A minibinder for a Planctomycetia Fe2+/Zn2+ uptake regulation protein

A leucine sits at the heart of this site on the Fe2+/Zn2+ uptake regulation protein from Planctomycetia. It projects from a long strand that pairs with the binder's fourth strand, while the binder's helix covers the hydrophobic surface alongside.

Target sequence: MTSNRLDHDALSDALGAAGLRSTPQRLAVYDQLAAMDGHPTAEQVFRAVRPRLPRISLATVYKALEALTAVGAVDRLNPEAAGGPTRYDARGDRHYHFRCLRTGAIHDLPTQYDPALIERLDPALADDLRSRGFQVTGYRLELLGYRLPGREGGREA

Starting binder: MSRIRLELLEPDPDDPRFGRLRITIESDEDDDPYAILEEVIRDADRELGVEVGDTFIIELELRRIN

Backbone model:
């Protein structure tokens, strides 16, 4: 069962609740992104969706990804310190990432997501944020670092 | 003692559902929540063959109350 993906009715409802149109292009971009492995860039999504929507422009793909991000259907993974293009993730379950500082590539980590991690790190943080007018609804964790050259090809013995 | 420093950042103007909080952990640490992060670091080394730095990013999802 692929229950982690939003169906088109749920996605259309989310877009409509945010005052955004549910266009066929936006639904197709979501479907394409959700079916891709890895964390593609907008250009990679554009190239992958073109067989199904030959007239779609790259600008329309960017607008679709922006709308999908605004309603929470897609996560935008900003390049931060690593540089490079923005990447996107339509995976429905929460999980952790490693970001390579040299290439900007993002990898999923197998560690089980811990909804209580922030509470263990700083038990008063949620109350502090609430007193400032914010509610914590979740989090993302990214480790930063480098892939070691010898490990990709093994060590020379 | 772990030292945890928090820095609340402005929400992302392109996605107001996201606020960002940078957490820096400097460890001499003894007990505690850092052990959870060690599991993530160990998994990253085992699965990807990586060298993880001593600073990591947690971005909290924040929504305004009102």
């Amino acid at each position: 069962m692929t229950s982690n993906r939003l169906d088109h009715d749920a996605l259309s409802d989310a877009l409509g609740a945010a005052g955004l149109r549910s266009t066929p292009q936006r639904l197709a971009v979501y479907d394409q992104l959700a079916a891709m492995d890895g964390h593609p860039t907008a250009e990679q999504v554009f190239r992958a969706v073109r067989p199904r929507l030959p007239r779609i422009s790259l600008a329309t793909v960017y607008k679709a990804l922006e709308a999908l991000t605004a309603v929470g259907a897609v996560d935008r993974l900003n390049p931060e310190a690593a540089g490079g293009p923005t990447r996107y993730d339509a995976r429905g379950d929460r999980h952790y990432h490693f970001r390579c500082l040299r290439t900007g590539a993002i990898h999923d980590l197998p560690t089980q997501y811990d909804p209580a991690l922030i509470e263990r790190l700083d038990p008063a943080l949620a109350d502090d944020l609430r007193s400032r007018g914010f509610q914590v609804t979740g989090y993302r964790l990214e480790l930063l670092g480098y892939r070691l050259p010898g490990r990709e090809g093994g060590r020379e013995a | 003692m772990s030292r945890i420093r928090l820095e609340l950042l402005e929400p992302d103007p392109d996605d107001p559902r996201f606020g960002r909080l940078r957490i820096t952990i400097e460890s001499d640490e003894d007990d505690d929540p850092y052990a959870i992060l060690e599991e993530v670091i160990r998994d990253a080394d085992r699965e990807l063959g990586v060298e993880v730095g001593d600073t990591f990013i947690i971005e909290l999802e924040l929504r305004r109350i009102n």

Every structure here is computed, and each effect reflects how a prediction model rates the interface, not a measurement. Mutations are always in the binder, and residues numbered above 66 are always the target's. Each variant is compared with the baseline, the best design up to that point.

The first variant changes isoleucine 36 to alanine, valine 40 to aspartate and glutamate 51 to alanine. Predicted binding is about the same, so the baseline stays. Position 36 lets go of Leu117 and Arg120, and position 40 of Tyr96, Thr111, Leu141 and Leu143, while Ala51 keeps its backbone bond to Tyr146. The contacts do not explain why so much lost packing is tolerated.

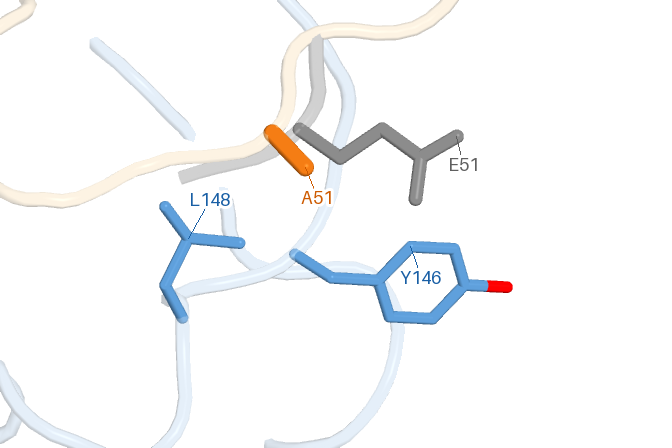
Glutamate 51 to alanine, with the old side chain gray, the new one orange, and target Tyr146 and Leu148 blue. Here and below, any dashes link polar atoms that lie close in one sampled model; the text counts only contacts that most of the models share.

With glutamate 47 to lysine, valine 50 to isoleucine and isoleucine 58 to threonine, predicted binding is far weaker, and the binder cannot be placed reliably. Ile58 rests on Ile118, Tyr139 and Leu141, where a polar threonine plausibly fits poorly, though the other mutations may contribute.

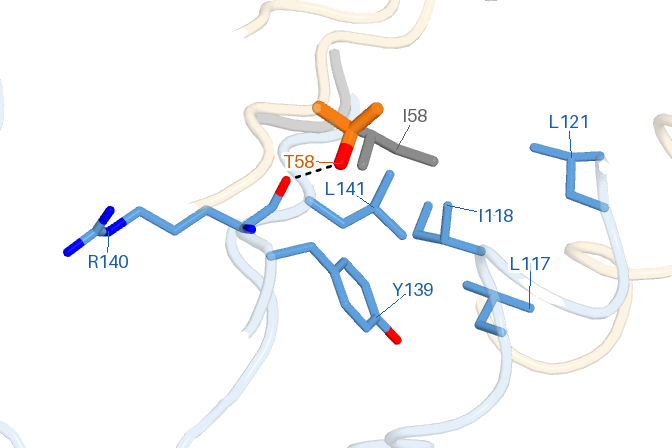
Isoleucine 58 to threonine, near target Ile118, Tyr139 and Leu141.

Glycine 53 to threonine makes predicted binding much weaker. The loop glycine bonds to the backbone of Leu144. A branched residue may be awkward there in this particular sequence, but without a trustworthy model of the complex the cause is unclear.

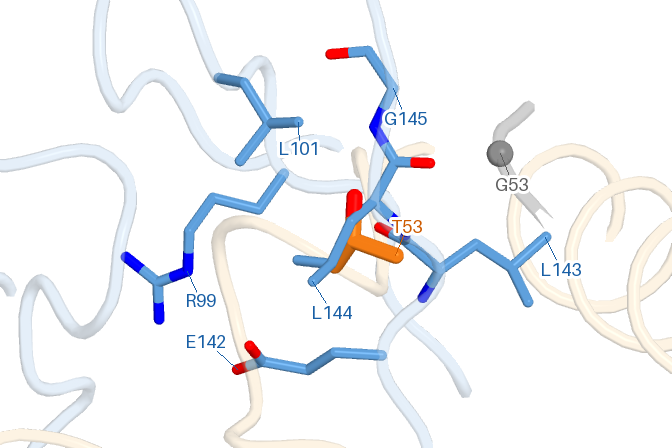
Glycine 53 to threonine, laid onto the earlier pose near target Leu143, Leu144 and Gly145.

Changing arginine 64 to serine also weakens predicted binding sharply and leaves the docking uncertain. Arg64 lies against Phe134, and serine is probably too short to cover that ring.

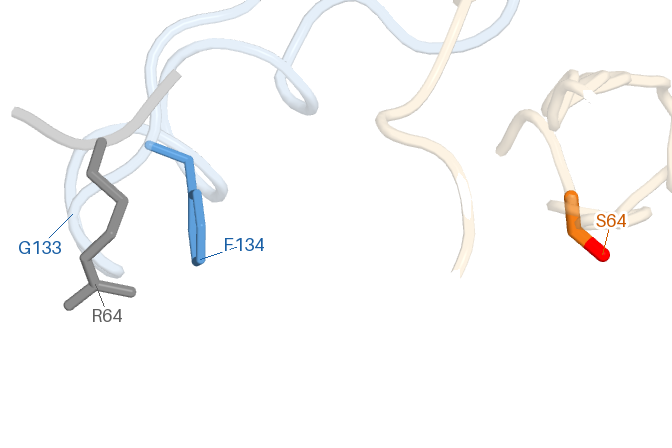
Arginine 64 to serine, laid onto the earlier pose beside target Gly133 and Phe134.

Next come aspartate 15 to arginine, aspartate 45 to glutamate and glutamate 51 to arginine. Predicted binding is stronger, and all three enter the baseline. Position 15 has no lasting contact either way, position 45 loses its salt bridge to Arg151, and Arg51 keeps the Tyr146 backbone bond but leaves Leu148. Binder Leu37 replaces Phe56 against Leu141. None of this clearly accounts for the gain.

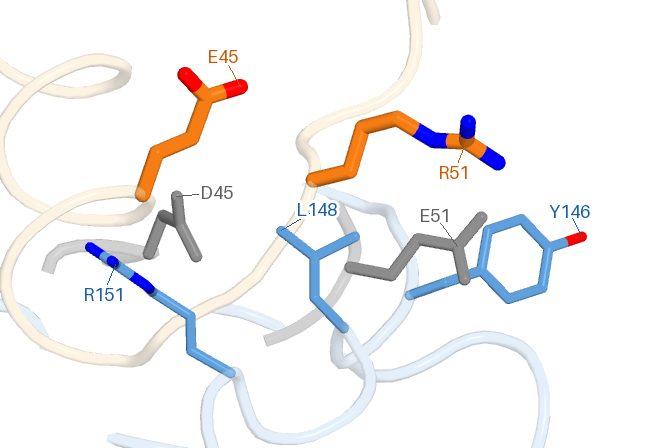
Glutamate 51 to arginine and aspartate 45 to glutamate, with target Tyr146, Leu148 and Arg151.

Arginine 22 to glutamine with isoleucine 58 to methionine leaves predicted binding essentially unchanged, and neither is kept. Position 22 loses only a glancing contact with Glu80. Met58 holds isoleucine's partners and adds Leu117, suggesting that this pocket accepts another hydrophobic shape.

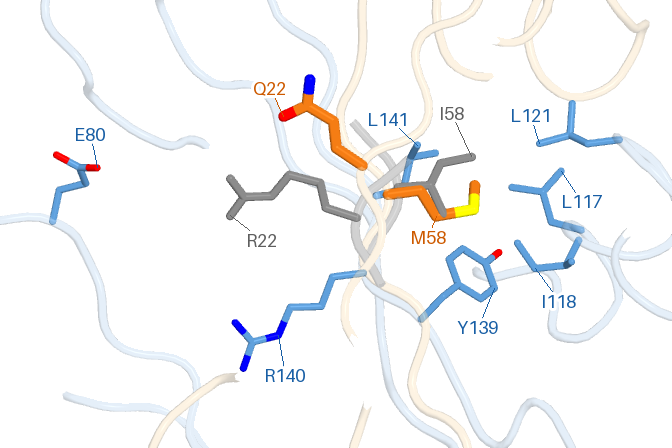
Isoleucine 58 to methionine and arginine 22 to glutamine, with target Glu80, Leu117, Ile118 and Tyr139.

For leucine 37 to tryptophan, predicted binding is weaker. This helix position keeps Leu141 but trades Leu117 for Leu121, so the bulky indole may fit among the target's leucines less comfortably.

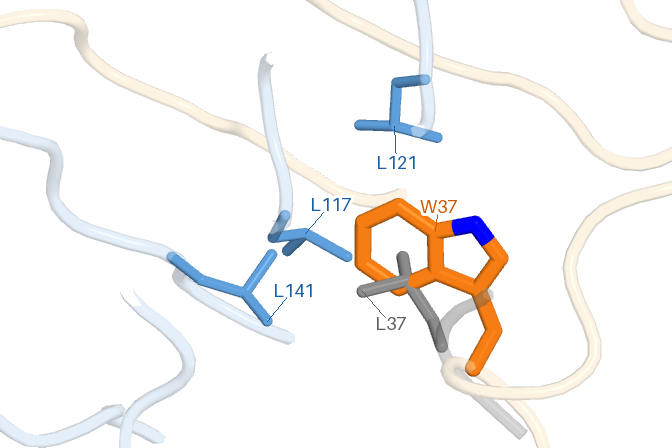
Leucine 37 to tryptophan, among target Leu117, Leu121 and Leu141.

Pairing glutamate 39 to glutamine with valine 50 to leucine weakens predicted binding. Gln39 only grazes Thr111, Leu50 loses Tyr146, and binder Leu48 slips off Phe98. Looser packing at either site could be responsible.

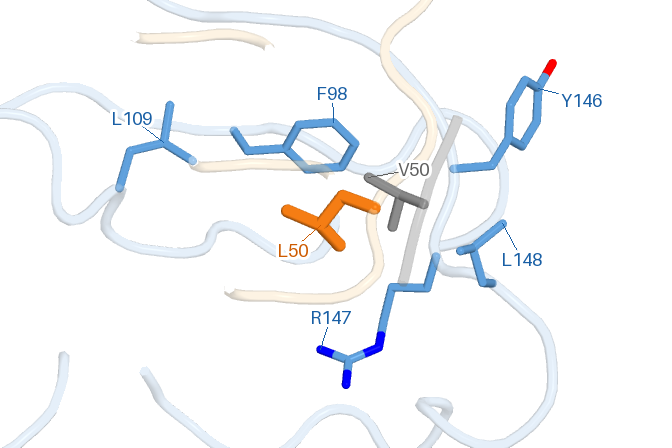
Valine 50 to leucine, near target Phe98, Tyr146 and Arg147.

Aspartate 14 to glutamine, arginine 51 to leucine and threonine 55 to isoleucine together give far weaker predicted binding. Gln14 gains the target's Glu66 and Thr69, and Leu51 keeps its backbone bond. However, position 55 withdraws from Leu144 and binder Val52 from Phe98, losses that may outweigh the new loop contacts.

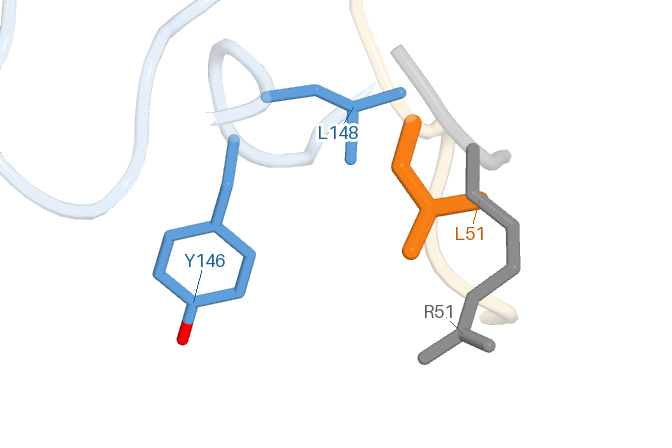
Arginine 51 to leucine, beside target Tyr146 and Leu148.

After isoleucine 41 to valine and arginine 63 to lysine, predicted binding hardly moves and the baseline stands. Position 41 just brushes Leu143 in both forms. Lys63 loses Thr137 but preserves the backbone pairing with Gln135, which probably matters more.

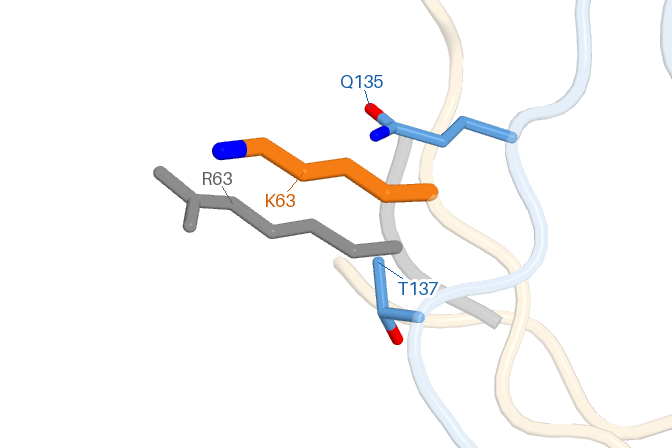
Arginine 63 to lysine, beside target Gln135 and Thr137.

A variant combining isoleucine 36 to phenylalanine, valine 50 to phenylalanine and arginine 51 to lysine is predicted to bind more weakly. Phe36 swaps Leu121 for Leu117, Phe50 swaps Tyr146 for His107, and Lys51 reaches Leu148. Binder Glu47, Leu48 and Thr55 each lose a contact, as though the rings displace their neighbours.

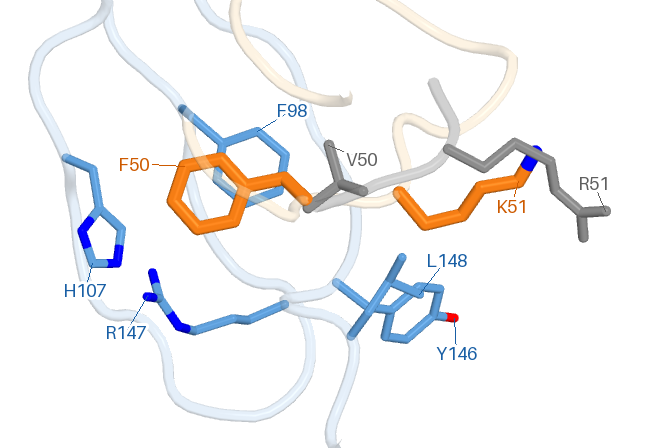
Valine 50 to phenylalanine and arginine 51 to lysine, with target Phe98, His107, Tyr146 and Leu148.

Glutamate 61 to threonine makes predicted binding far stronger and is carried forward. The backbone bonds to Thr137 and Gly138 survive, the salt bridge to Arg94 goes, and binder Ile65 picks up Arg130. Threonine's preference for strands may steady the pairing. It also removes a charge that lies near Asp75 in the starting model.

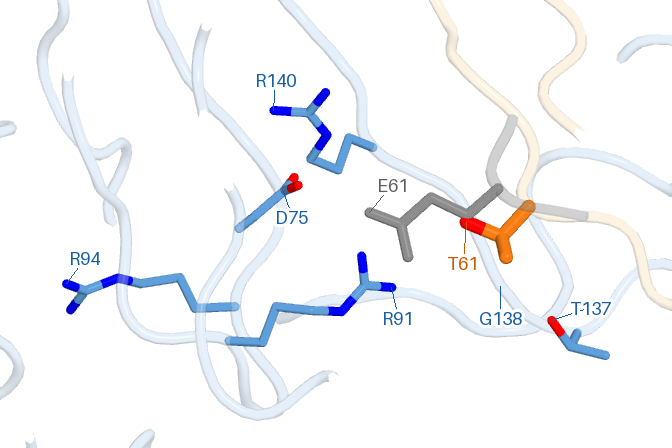
Glutamate 61 to threonine, with target Asp75, Arg94, Thr137 and Gly138.

With glutamate 39 to phenylalanine and isoleucine 65 to leucine, predicted binding is much weaker. Phe39 meets only Thr111, as glutamate does, while Leu65 loses Arg130. On the binder's helix, Leu37 leaves Leu141 and Val40 leaves Leu143. The lost packing is a likely cause, but neither mutation is isolated.

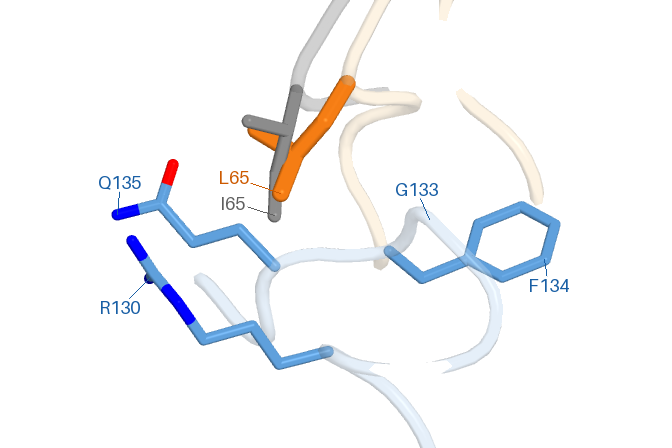
Isoleucine 65 to leucine, near target Arg130, Phe134 and Gln135.

Combining leucine 6 to tyrosine with glutamate 39 to phenylalanine strengthens predicted binding, and both join the baseline. Where Leu6 makes no consistent contact, Tyr6 hydrogen-bonds to Asp122 and leans on Leu125. Phe39 now reaches Tyr96, Asp114 and Leu117 as well as Thr111. Its fit therefore seems to depend on the rest of the sequence, and the credit belongs to the pair.

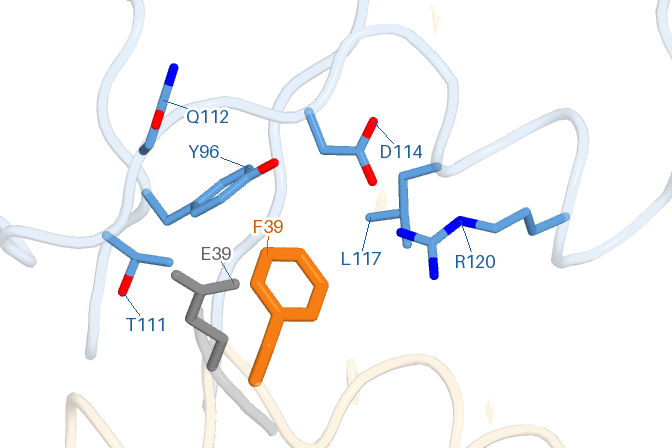
Glutamate 39 to phenylalanine, among target Tyr96, Thr111, Asp114 and Leu117.

Isoleucine 36 to threonine plus alanine 44 to serine gives far weaker predicted binding, with no dependable placement. Both bring hydroxyls to greasy contacts, Leu121 for position 36 and Leu109 for position 44. Since alanine at 36 is tolerated in the first variant, added polarity is a likelier cause than lost bulk.

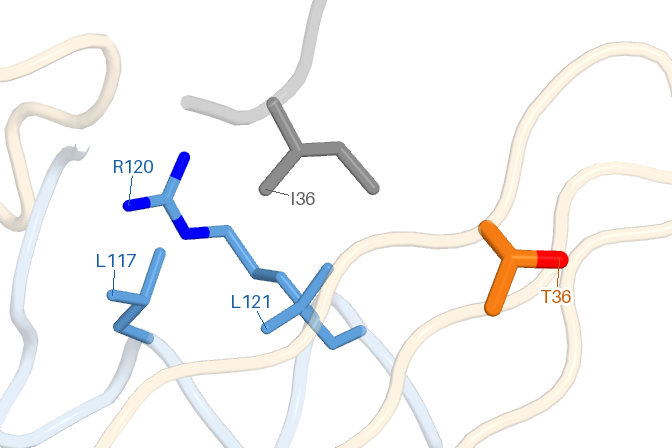
Isoleucine 36 to threonine, laid onto the earlier pose near target Leu117, Arg120 and Leu121.

When the mutations are leucine 48 to lysine, arginine 51 to valine and leucine 60 to phenylalanine, predicted binding weakens greatly. Phe60 keeps Ile118, Val136 and Tyr139, and Val51 loses Leu148. Lys48 abandons Phe98, His107, Leu109 and the bond to Arg147, making the charge at this largely hydrophobic patch the main suspect.

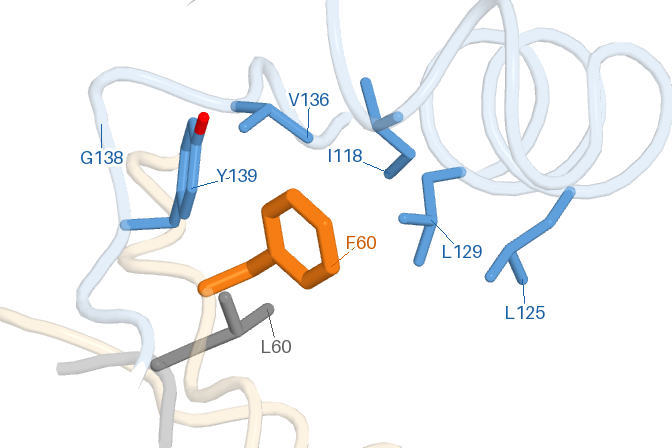
Leucine 60 to phenylalanine, near target Ile118, Val136 and Tyr139.

Glycine 53 to threonine, tried on the present baseline, leaves predicted binding about level and is not adopted. Thr53 keeps the backbone bond to Leu144 and adds packing and another hydrogen bond there. Glycine is thus not essential, and perhaps the improved interface absorbs a change that the starting one cannot.

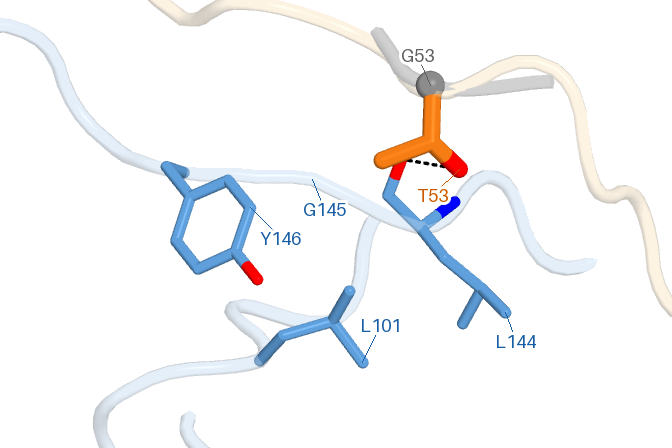
Glycine 53 to threonine, with the old binder laid onto the new pose near target Leu101 and Leu144.

Proline 33 to isoleucine with glutamate 47 to proline yields weaker predicted binding. Ile33 settles more fully onto Leu121, but position 47 loses Pro110 and binder Leu48 loses Leu109. A proline late in the helix, lacking an amide hydrogen, may distort that turn.

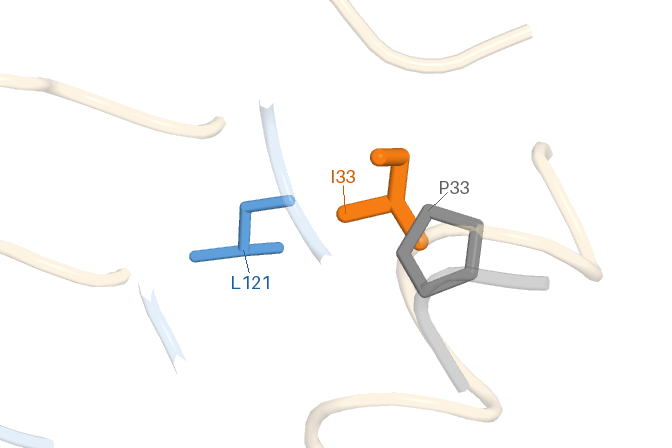
Proline 33 to isoleucine, beside target Leu121.

The best design carries leucine 6 to tyrosine, aspartate 15 to arginine, glutamate 39 to phenylalanine, aspartate 45 to glutamate, glutamate 51 to arginine and glutamate 61 to threonine. Its interface is confidently modelled, and predicted binding is far stronger than at the start.

Final binder: MSRIRYELLEPDPDRPRFGRLRITIESDEDDDPYAILEFVIRDAERELGVRVGDTFIIELTLRRIN

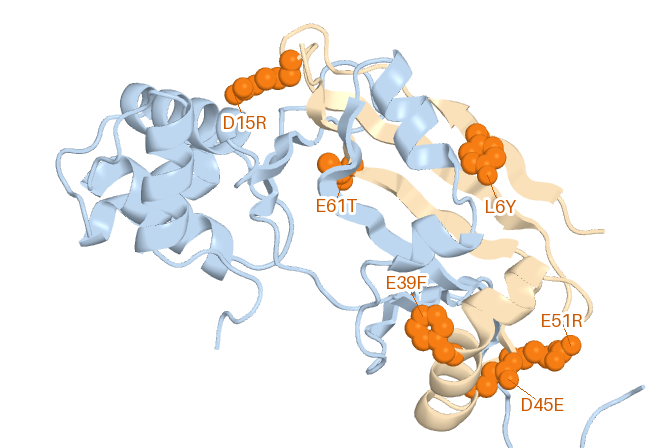
The final complex, with the target pale blue, the binder pale orange and the mutated side chains as orange spheres.

The predictions favor a binder whose residues 49 to 65 follow the target's backbone from Leu148 to Gly133, with threonine rather than glutamate at 61 and a long side chain at 64 over Phe134. Beside that pairing they favor hydrophobic residues: leucine at 37, isoleucine or methionine at 58, and, judging from combined mutations, leucine at 48, valine at 50 and isoleucine at 65. Tyrosine at 6 and phenylalanine at 39 together widen the contact.

They disfavor tryptophan at 37 and serine at 64. Less certainly, they argue against larger residues at 50, proline at 47, and polar groups at 36, 44, 48 or 58. Salt bridges to Arg94 and Arg151 appear dispensable, and extra contacts alone do not ensure stronger predicted binding.